The starting design was an antibody Fv modelled against SarV, a helix-turn-helix transcriptional regulator from Staphylococcus aureus.

Target sequence: MSNKVQRFIEAERELSQLKHWLKTTHKISIEEFVVLFKVYEAEKISGKELRDTLHFEMLWDTSKIDVIIRKIYKKELISKLRSETDERQVFYFYSTSQKKLLDKITKEIEVLSVTN

Starting design: VH: QVQLVQSGAEVKKPGASVKVSCKGSGYTFTNHSIHWVRQAPGQRLEWIGEINPNNGNTKYNQKFKGRVTLTVDISASTAYMELSSLRSEDTAVYYCARAPQYSPGNGLQIWGQGTLVTVSS VL: DVVMTQSPLSLPVTPGEPASISCRSSQSVQNIYGQNFLNWYLQKPGQSPQLLIYGASFQYSGVPDRFSGSGSGTDFTLKISRVEAEDVGVYYCMQVLQLPYTFGQGTKVEIK

Modelled complex:
């Protein structure tokens, strides 16, 4: 491994394999997994913070982020609640069973043969 | 409730070492990096380093290289900062802070209460 | 090291009026994708620092709307649209692009 271009190609190969595994094994896209993982890290996060964090980190626009959030919510992979003090503020979090599923997925990824 | 609770104030002589603890609670300890920042009296905040509890990887401010060691005890949900060969200019309040892994670009979001370390002759 | 320079270093304010704090870096803290690796913190008297702004302009969760950040590259500004008594303390900018991460000198905001 000798240059940035080669490292990019190798990273893309690993990511393509992960994308395929996520889709075939768990029926989620890599984008959906990224959003799920941000909620997993935060344990509870407002919709505004989730969008701002992903916009900053991934350079995704808010419409893309909102589409992904709707998909994972429709798949019942996350839960939400509305703020009692600001009806426009929504918080995302995991139920016990949803967290167990994410714990399982993260463990499975850790044992996959993935080159750093 | 997410919080970081640090060990108590310490008084040390020059040449000694100090080990400050930072216990995380209310979250999954390995999901975030722990940063250490100090503030000497009347001076700005100064970044010391960071540790990723998931894999033990560390980054240090070169100013402290050779004198500072960052470690974690995952089973105790506790991070440690050890500073050796103490000098009077190491007198400061030492903070731990939590940030998302891989980058503090999202900020140091949760801070401990600070630990005063006094180094005096 | 990237040197962060704040101005003013002391800012007496009247409650209800706006306040503005400048932060300049000795080299760009913006990456090639346009992301600015610049955070703002407030340290109230006797307290630990608290995050206000990340990425130059993103308001951290729970921070009042009167706080806003702007700027890019080497020049950044924190604005308080209407200063309140609880806003007193020392404000720090911090760059998080290059190791070691570095803070500005601080701007002490006090009620006059």
């Amino acid at each position: 491994m000798s240059n940035k271009v080669q490292r990019f190609i190798e990273a893309e190969r690993e990511l393509s394999q992960l994308k395929h595994w996520l889709k075939t094994t768990h029926k989620i896209s890599i984008e959906e997994f990224v959003v799920l993982f941000k909620v997993y890290e935060a344990e509870k996060i407002s919709g505004k913070e989730l969008r701002d964090t992903l916009h900053f980190e991934m350079l995704w626009d808010t419409s893309k982020i909102d589409v992904i959030i709707r998909k994972i919510y429709k798949k019942e992979l996350i839960s939400k609640l509305r703020s009692e003090t600001d009806e426009r503020q929504v918080f995302y979090f995991y139920s016990t069973s949803q967290k167990k599923l994410l714990d399982k997925i993260t463990k499975e990824i850790e044992v996959l043969s993935v080159t750093n | 409730q997410v919080q970081l609770v640090q060990s108590g104030a310490e008084v040390k002589k020059p040449g000694a070492s100090v080990k400050v603890s930072c216990k995380g609670s209310g979250y999954t300890f390995t999901n975030h990096s722990i940063h250490w920042v100090r503030q000497a009296p009347g001076q700005r905040l100064e970044w010391i380093g960071e540790i990723n509890p998931n894999n033990g990887n560390t980054k240090y401010n070169q100013k402290f290289k050779g004198r500072v060691t960052l470690t974690v005890d995952i089973s105790a949900s506790t991070a440690y900062m050890e500073l050796s060969s103490l000098r009077s200019e190491d007198t400061a309040v030492y903070y731990c802070a939590r940030a998302p892994q891989y980058s503090p670009g999202n900020g140091l979001q949760i801070w401990g209460q600070g630990t005063l370390v006094t180094v005096s002759s | 090291d990237v040197v962060m320079t704040q101005s003013p270093l002391s800012l007496p304010v009247t409650p209800g009026e706006p306040a503005s704090i400048s932060c300049r870096s000795s080299q760009s803290v913006q990456n090639i994708y346009g992301q600015n690796f610049l955070n703002w913190y407030l340290q109230k008297p006797g307290q630990s620092p608290q995050l206000l702004i990340y990425g130059a302009s993103f308001q951290y969760s729970g921070v009042p709307d009167r706080f806003s950040g702007s700027g890019s590259g080497t020049d950044f500004t924190l604005k308080i649209s209407r200063v309140e008594a609880e806003d007193v303390g020392v404000y720090y900018c911090m760059q998080v692009l290059q190791l070691p991460y570095t803070f500005g000198q601080g701007t002490k905001v006090e009620i006059k």

All structures and binding effects described here were computed, and none was measured. Residues are numbered sequentially along each chain, without an antibody numbering scheme.

The Fv lay across a mostly helical surface rich in acidic residues. At one end, heavy-chain Thr28 hydrogen-bonded to target Glu43, while heavy-chain Asn31 and His32 rested against target Glu41. In the middle, light-chain Tyr54 hydrogen-bonded to target Glu49 and the Thr53 backbone, and light-chain Tyr60 and Ser61 also met Glu49. At the other end, light-chain Gln35, Tyr54 and Phe58 gathered around target Phe56, and heavy-chain Asn106 hydrogen-bonded to target Glu57.

## Step 1: Light-chain Asn36

Light-chain asparagine 36 was mutated to lysine. Of the starting design and this variant, the better predicted binder was the variant, which became the current lead. Both side chains only grazed target Phe56, so direct contacts did not explain the gain. A positive charge may have suited the acidic surface from a distance.

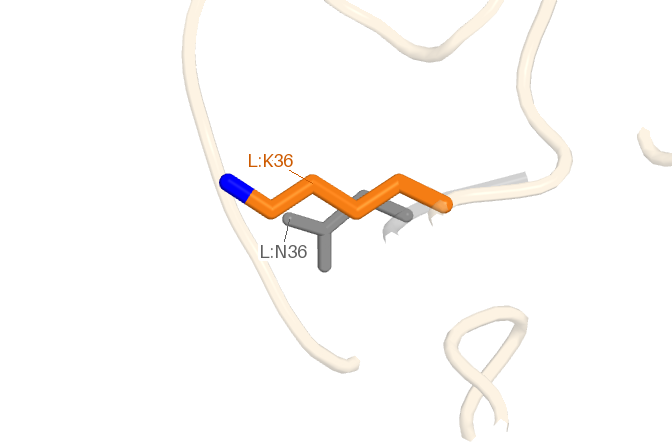
Light-chain asparagine 36 to lysine, with the old side chain gray and the new one orange; target residues, blue in close-ups, are too distant to appear here. Only one of the repeated predictions is pictured each time, with dashes for its possible hydrogen bonds; some don't hold up in repeat predictions, and the text doesn't count them.

## Step 2: Light-chain Gln35

Mutating light-chain glutamine 35 to tyrosine sharply reduced predicted binding. The glutamine had hydrogen-bonded to the backbone of target Phe56 and Glu57 and touched Leu59. The variant could not be placed reliably, but a bulky ring would probably struggle to reproduce the amide's bonds.

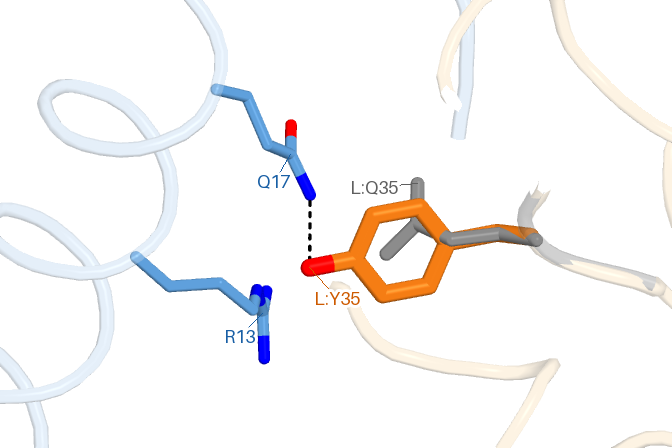
Light-chain glutamine 35 to tyrosine, with the old binder superimposed on the new pose and target Arg13 and Gln17 drawn.

## Step 3: Heavy-chain Thr28, light-chain Phe58 and Ser61

With heavy-chain threonine 28 to methionine, light-chain phenylalanine 58 to arginine and light-chain serine 61 to lysine, the modelled hold on the target loosened greatly. No dependable pose emerged. Methionine lacked the hydroxyl that had bonded to target Glu43, and arginine replaced a ring lying against target Asp52, His55 and Phe56, but the blame could not be divided among the three mutations.

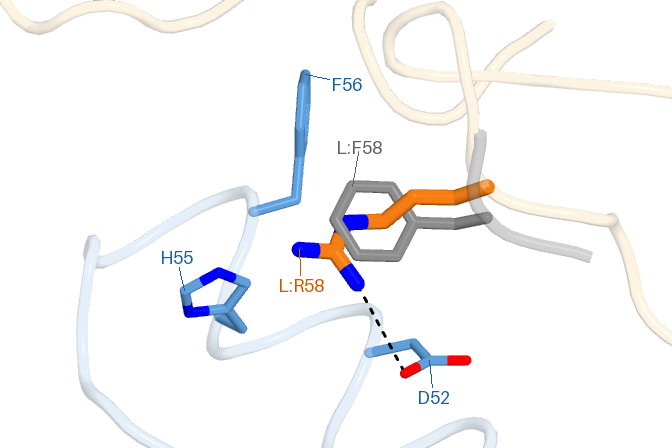
Light-chain phenylalanine 58 to arginine, with target Asp52, His55 and Phe56.

## Step 4: Heavy-chain Gly105

For heavy-chain glycine 105 to glutamine, the computed change in binding was negligible, and glycine was kept. Either residue merely brushed target Phe56. Contacts appeared elsewhere, with target Phe37, Tyr40 and Glu41, but brought no net benefit.

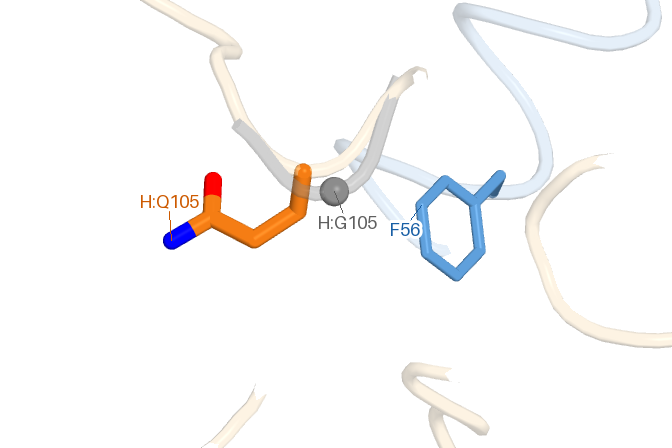
Heavy-chain glycine 105 to glutamine, with target Phe56.

## Step 5: Light-chain Tyr54

Light-chain tyrosine 54 was mutated to asparagine. Between this variant and the current lead, the lead was predicted to bind better. Although a framework residue, the tyrosine had hydrogen-bonded to target Glu49 and Thr53 and lain against Phe56. Asparagine, presumably too short to reach, made no lasting contact.

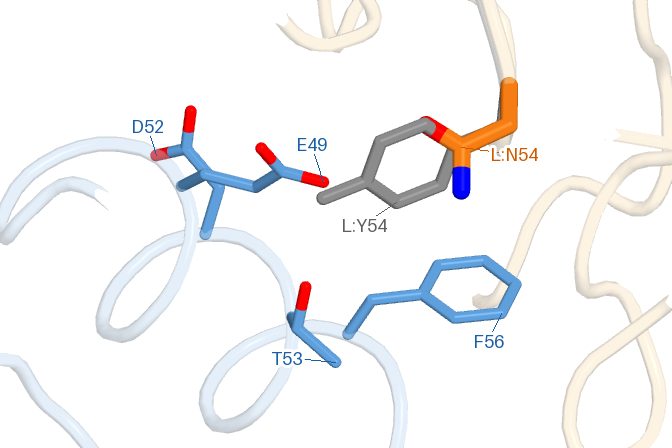
Light-chain tyrosine 54 to asparagine, with target Glu49, Asp52, Thr53 and Phe56.

## Step 6: Heavy-chain Asn31

Mutating heavy-chain asparagine 31 to valine boosted predicted binding, and the variant became the current lead. Asparagine had only skimmed target Tyr40, Glu41 and Glu43, whereas valine settled against Phe37 and Glu41. A compact nonpolar group probably matched the aromatic ring and the glutamate's methylene groups better than an amide did.

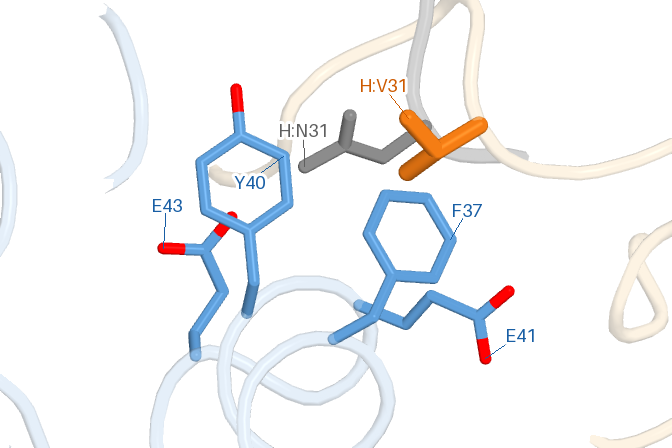
Heavy-chain asparagine 31 to valine, with target Phe37, Tyr40, Glu41 and Glu43.

## Step 7: Light-chain Gln59

With light-chain glutamine 59 to glutamate, the predicted hold was essentially unchanged, and glutamine stayed. Both residues sat at the fringe of target Lys48, Glu49 and Asp52, perhaps too loosely engaged with these mixed charges to matter.

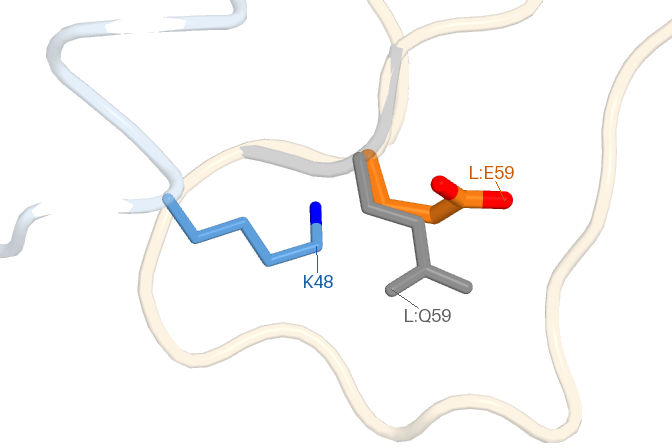
Light-chain glutamine 59 to glutamate, with target Lys48.

## Step 8: Light-chain Tyr54

For light-chain tyrosine 54 to threonine, the computed change in binding was a decrease. The hydrogen bonds to target Glu49 and the Thr53 backbone disappeared, as did the ring's contact with Phe56. Threonine also has a hydroxyl, but apparently could not carry it far enough. A new salt bridge between heavy-chain Arg98 and target Glu43 did not compensate.

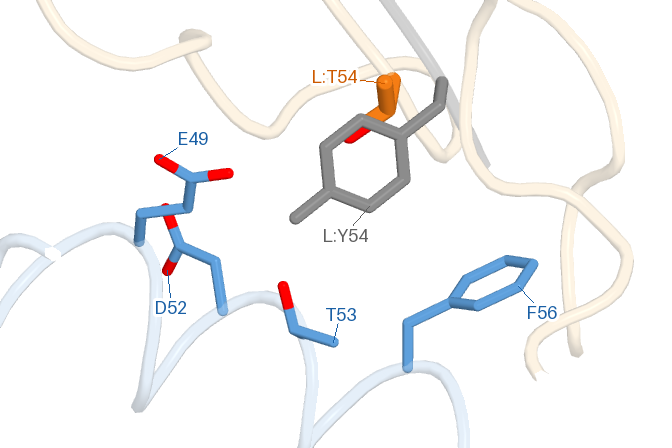
Light-chain tyrosine 54 to threonine, with target Glu49, Asp52, Thr53 and Phe56.

## Step 9: Light-chain Tyr54

Light-chain tyrosine 54 to asparagine was retried, now alongside heavy-chain Val31. Of the two designs, the current lead was the better predicted binder. Asparagine again found no stable partner, and heavy-chain Asn106 lost contacts with target Thr53 and Glu57, suggesting that the tyrosine also helped seat neighbouring loops.

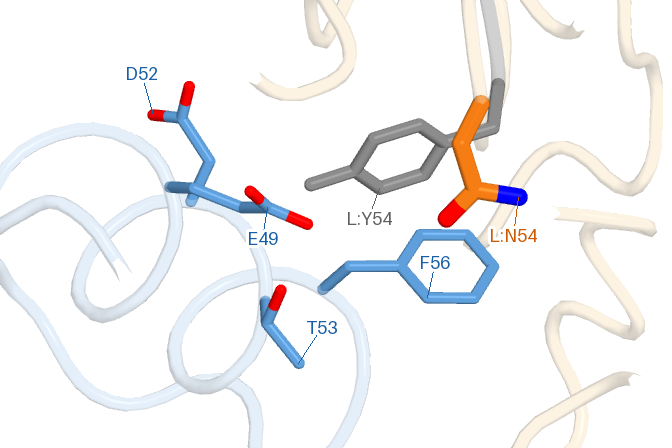
Light-chain tyrosine 54 to asparagine, with target Glu49, Asp52, Thr53 and Phe56.

## Step 10: Heavy-chain Tyr27 and Asn106, light-chain Phe37

Together, heavy-chain tyrosine 27 to lysine, heavy-chain asparagine 106 to threonine and light-chain phenylalanine 37 to tyrosine raised predicted binding, and all three entered the current lead. Heavy-chain position 106 gave up hydrogen bonds to target Thr53 and Glu57, and its threonine nestled against Phe56 and Glu57. Light-chain Tyr37 lost its predecessor's steady contact with target Phe56. Heavy-chain Lys27 only grazed target Glu43, though its charge may have helped. No mutation could be credited individually.

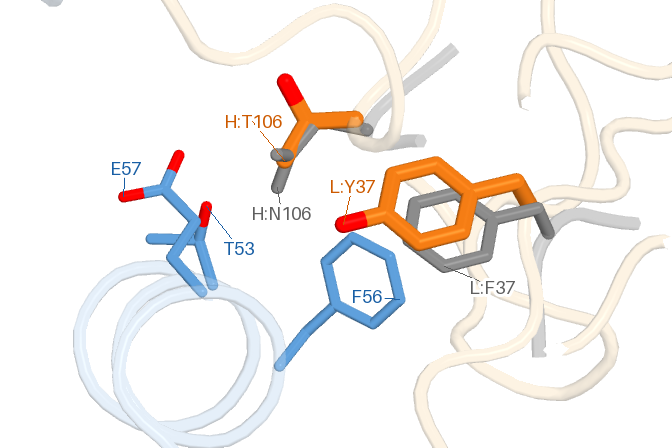
Heavy-chain asparagine 106 to threonine and light-chain phenylalanine 37 to tyrosine, with target Thr53, Phe56 and Glu57.

## Step 11: Heavy-chain Gln101, light-chain Tyr54 and Gly55

With heavy-chain glutamine 101 to tyrosine, light-chain tyrosine 54 to asparagine and light-chain glycine 55 to asparagine, the predicted hold weakened drastically, and the pose became uncertain. The original glutamine and glycine had made only glancing contact with the target. Losing light-chain Tyr54, already costly alone, probably contributed, but the other mutations were not tested separately.

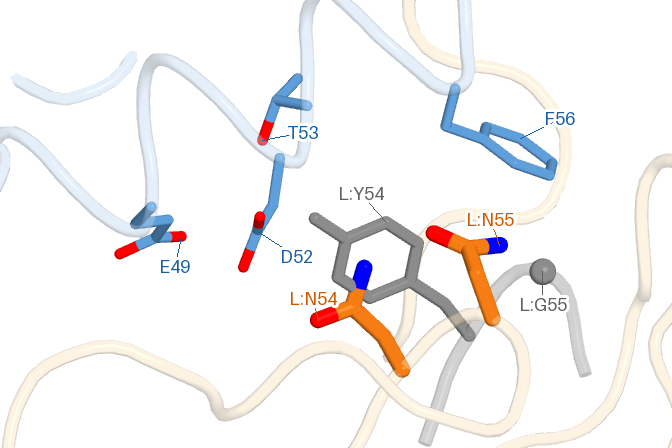
Light-chain tyrosine 54 and glycine 55, each to asparagine, with target Glu49, Asp52, Thr53 and Phe56.

## Step 12: Heavy-chain Val31

For heavy-chain valine 31 to isoleucine, no appreciable change in binding was computed, so valine remained. Isoleucine kept the contacts with target Phe37 and Glu41 and also reached Tyr40. The site seemed to accept either branched hydrocarbon without rewarding the extra carbon.

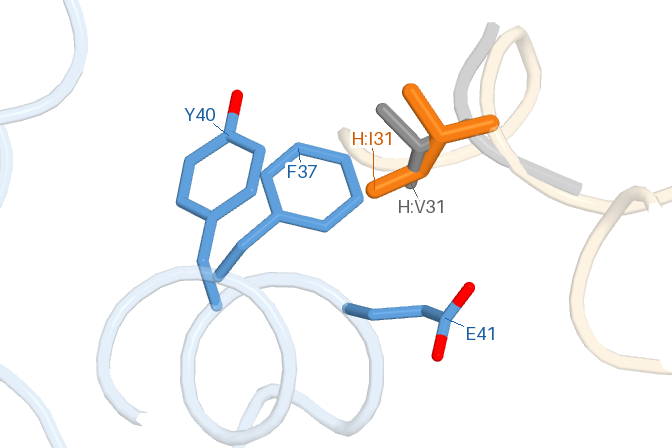
Heavy-chain valine 31 to isoleucine, with target Phe37, Tyr40 and Glu41.

## Step 13: Heavy-chain Pro100, light-chain Gln35 and Lys36

Heavy-chain proline 100 to arginine was combined with light-chain glutamine 35 to methionine and light-chain lysine 36 to asparagine. Of this variant and the current lead, the lead was by far the better predicted binder. Where proline had rested on target Glu41, arginine formed a salt bridge, but it also approached the like charge of target Lys38. Methionine touched target His55, Phe56 and Leu59 without making glutamine's backbone hydrogen bonds. Repulsion, lost bonds and the missing lysine may each have played a part.

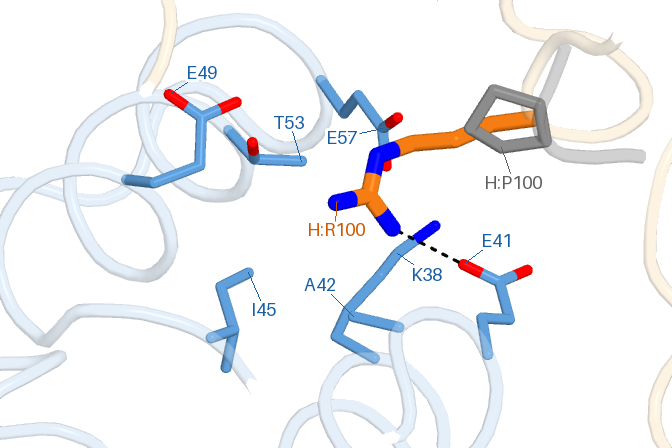
Heavy-chain proline 100 to arginine, with target residues including Lys38, Glu41 and Thr53.

## Step 14: Heavy-chain Thr28 and His32, light-chain Tyr54

The joint effect of heavy-chain threonine 28 to tyrosine, heavy-chain histidine 32 to lysine and light-chain tyrosine 54 to asparagine was to cut predicted binding severely. The original residues had hydrogen-bonded to target Glu43, the Glu41 backbone, and Glu49 and Thr53, respectively. Disturbing all these anchors at once may explain why no trustworthy pose was found.

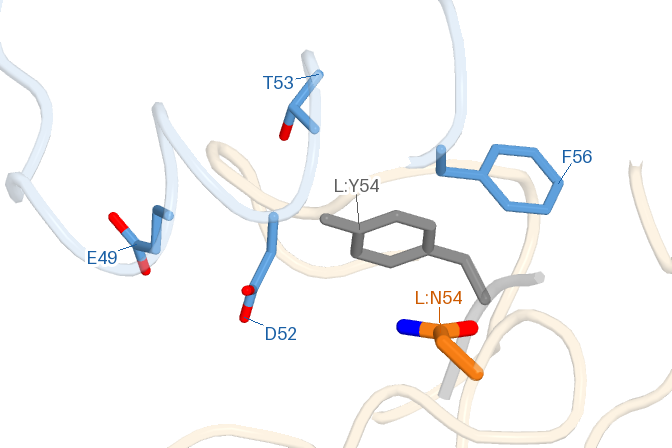
Light-chain tyrosine 54 to asparagine, with target Glu49, Asp52, Thr53 and Phe56.

## Step 15: Light-chain Gln35

With light-chain glutamine 35 to arginine, the modelled hold loosened. Arginine lay along target Phe56 and Leu59 but did not hydrogen-bond to the backbone of Phe56 and Glu57. Even on an acidic surface, a well-placed amide appeared to be worth more here than a positive charge.

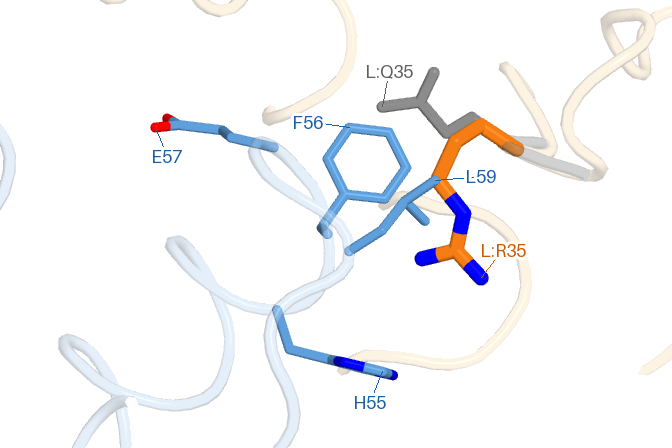
Light-chain glutamine 35 to arginine, with target His55, Phe56, Glu57 and Leu59.

## Step 16: Light-chain Lys36

For light-chain lysine 36 to asparagine, the predicted change in binding was a decline, and lysine was retained. Neither residue did more than brush target Phe56, although contacts shifted elsewhere. This reversal of step 1 supported the lysine's value in a later background and was consistent with an electrostatic role.

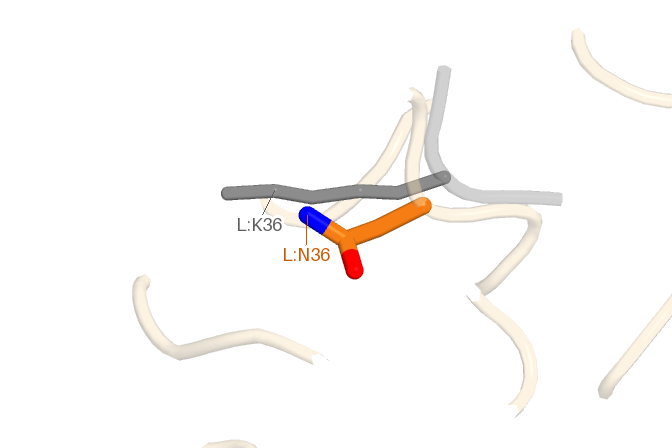
Light-chain lysine 36 to asparagine, with no target residue near enough to draw.

## Step 17: Light-chain Ile32

Light-chain isoleucine 32 was mutated to serine. Compared with the current lead, the variant was the better predicted binder and took its place. Neither residue touched the target consistently, and although heavy-chain Thr28 gained contact with target Tyr40, the contacts offered no clear explanation.

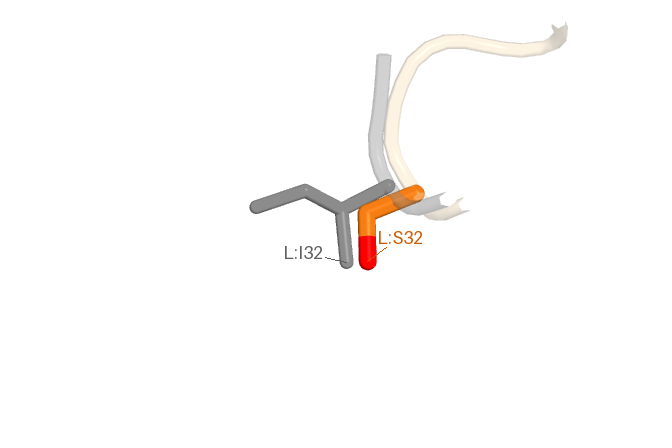
Light-chain isoleucine 32 to serine, with no target residue near enough to draw.

## Step 18: Heavy-chain Thr106

Mutating heavy-chain threonine 106 to tryptophan greatly reduced predicted binding. Tryptophan touched target Thr53 and hydrogen-bonded to Glu57, but lost threonine's contact with Phe56. Farther away, heavy-chain Thr28 lost its hydrogen bond to target Glu43, and heavy-chain Val31 parted from target Phe37. The large ring may have levered the heavy chain out of position.

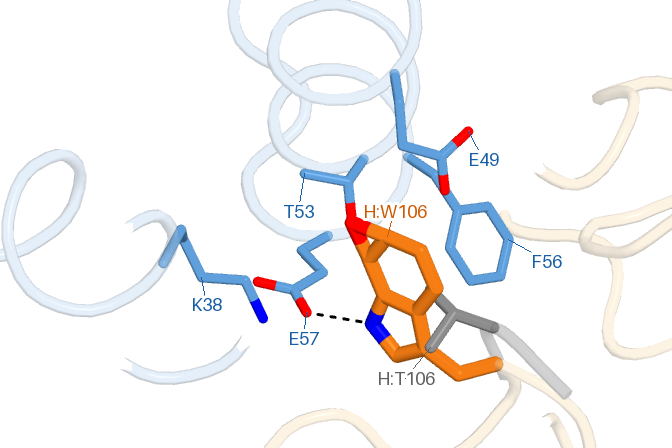
Heavy-chain threonine 106 to tryptophan, with target Lys38, Glu49, Thr53, Phe56 and Glu57.

## Step 19: Light-chain Tyr54

With light-chain tyrosine 54 to lysine, the predicted hold slackened. Lysine formed a salt bridge with target Glu49 and a hydrogen bond to Thr53, but lacked the ring's close fit against those residues and Phe56. Heavy-chain Lys27 also came near the like charge of target Lys99. Polar partners alone apparently could not replace the aromatic surface.

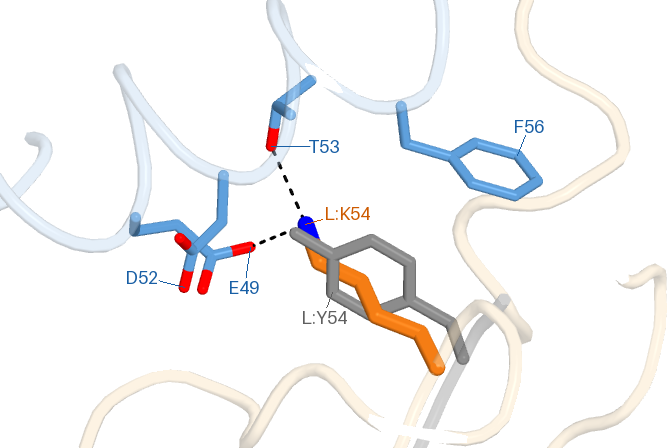
Light-chain tyrosine 54 to lysine, with target Glu49, Asp52, Thr53 and Phe56.

## The resulting design

The best design overall was the lead from step 17. It carried heavy-chain Lys27, Val31 and Thr106 with light-chain Ser32, Lys36 and Tyr37. It was predicted to bind far better than the starting design, and its interface was modelled with moderate confidence.

Final design: VH: QVQLVQSGAEVKKPGASVKVSCKGSGKTFTVHSIHWVRQAPGQRLEWIGEINPNNGNTKYNQKFKGRVTLTVDISASTAYMELSSLRSEDTAVYYCARAPQYSPGTGLQIWGQGTLVTVSS VL: DVVMTQSPLSLPVTPGEPASISCRSSQSVQNSYGQKYLNWYLQKPGQSPQLLIYGASFQYSGVPDRFSGSGSGTDFTLKISRVEAEDVGVYYCMQVLQLPYTFGQGTKVEIK

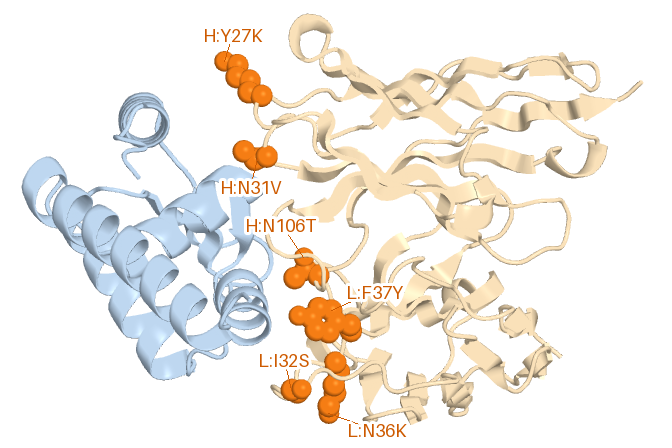
The final complex, with the target pale blue, the binder pale orange and side chains that differ from the start as orange spheres.

At the centre of the interface, the predictions favored tyrosine at light-chain position 54, combining hydrogen bonds to target Glu49 and Thr53 with a ring against Phe56. They also favored glutamine at light-chain position 35, bonded to the backbone of target Phe56 and Glu57. Light-chain Tyr37 and Phe58 and the compact heavy-chain Thr106 completed the final enclosure of target Phe56, though their separate contributions were less certain.

At the other end, they favored a branched nonpolar residue at heavy-chain position 31, facing target Phe37, Tyr40 and Glu41. Beside it, heavy-chain Thr28 and His32 supplied hydrogen bonds to target Glu43 and the Glu41 backbone. On the periphery, light-chain Lys36 and Ser32 were preferred despite making little or no contact.

The changes to avoid, according to the predictions, were shortening light-chain Tyr54 or removing its ring, giving up the amide of light-chain Gln35, and placing a bulky ring at heavy-chain position 106. Positive charge appeared useful at the rim of this acidic site, but was disfavored where it displaced a well-fitted ring or amide.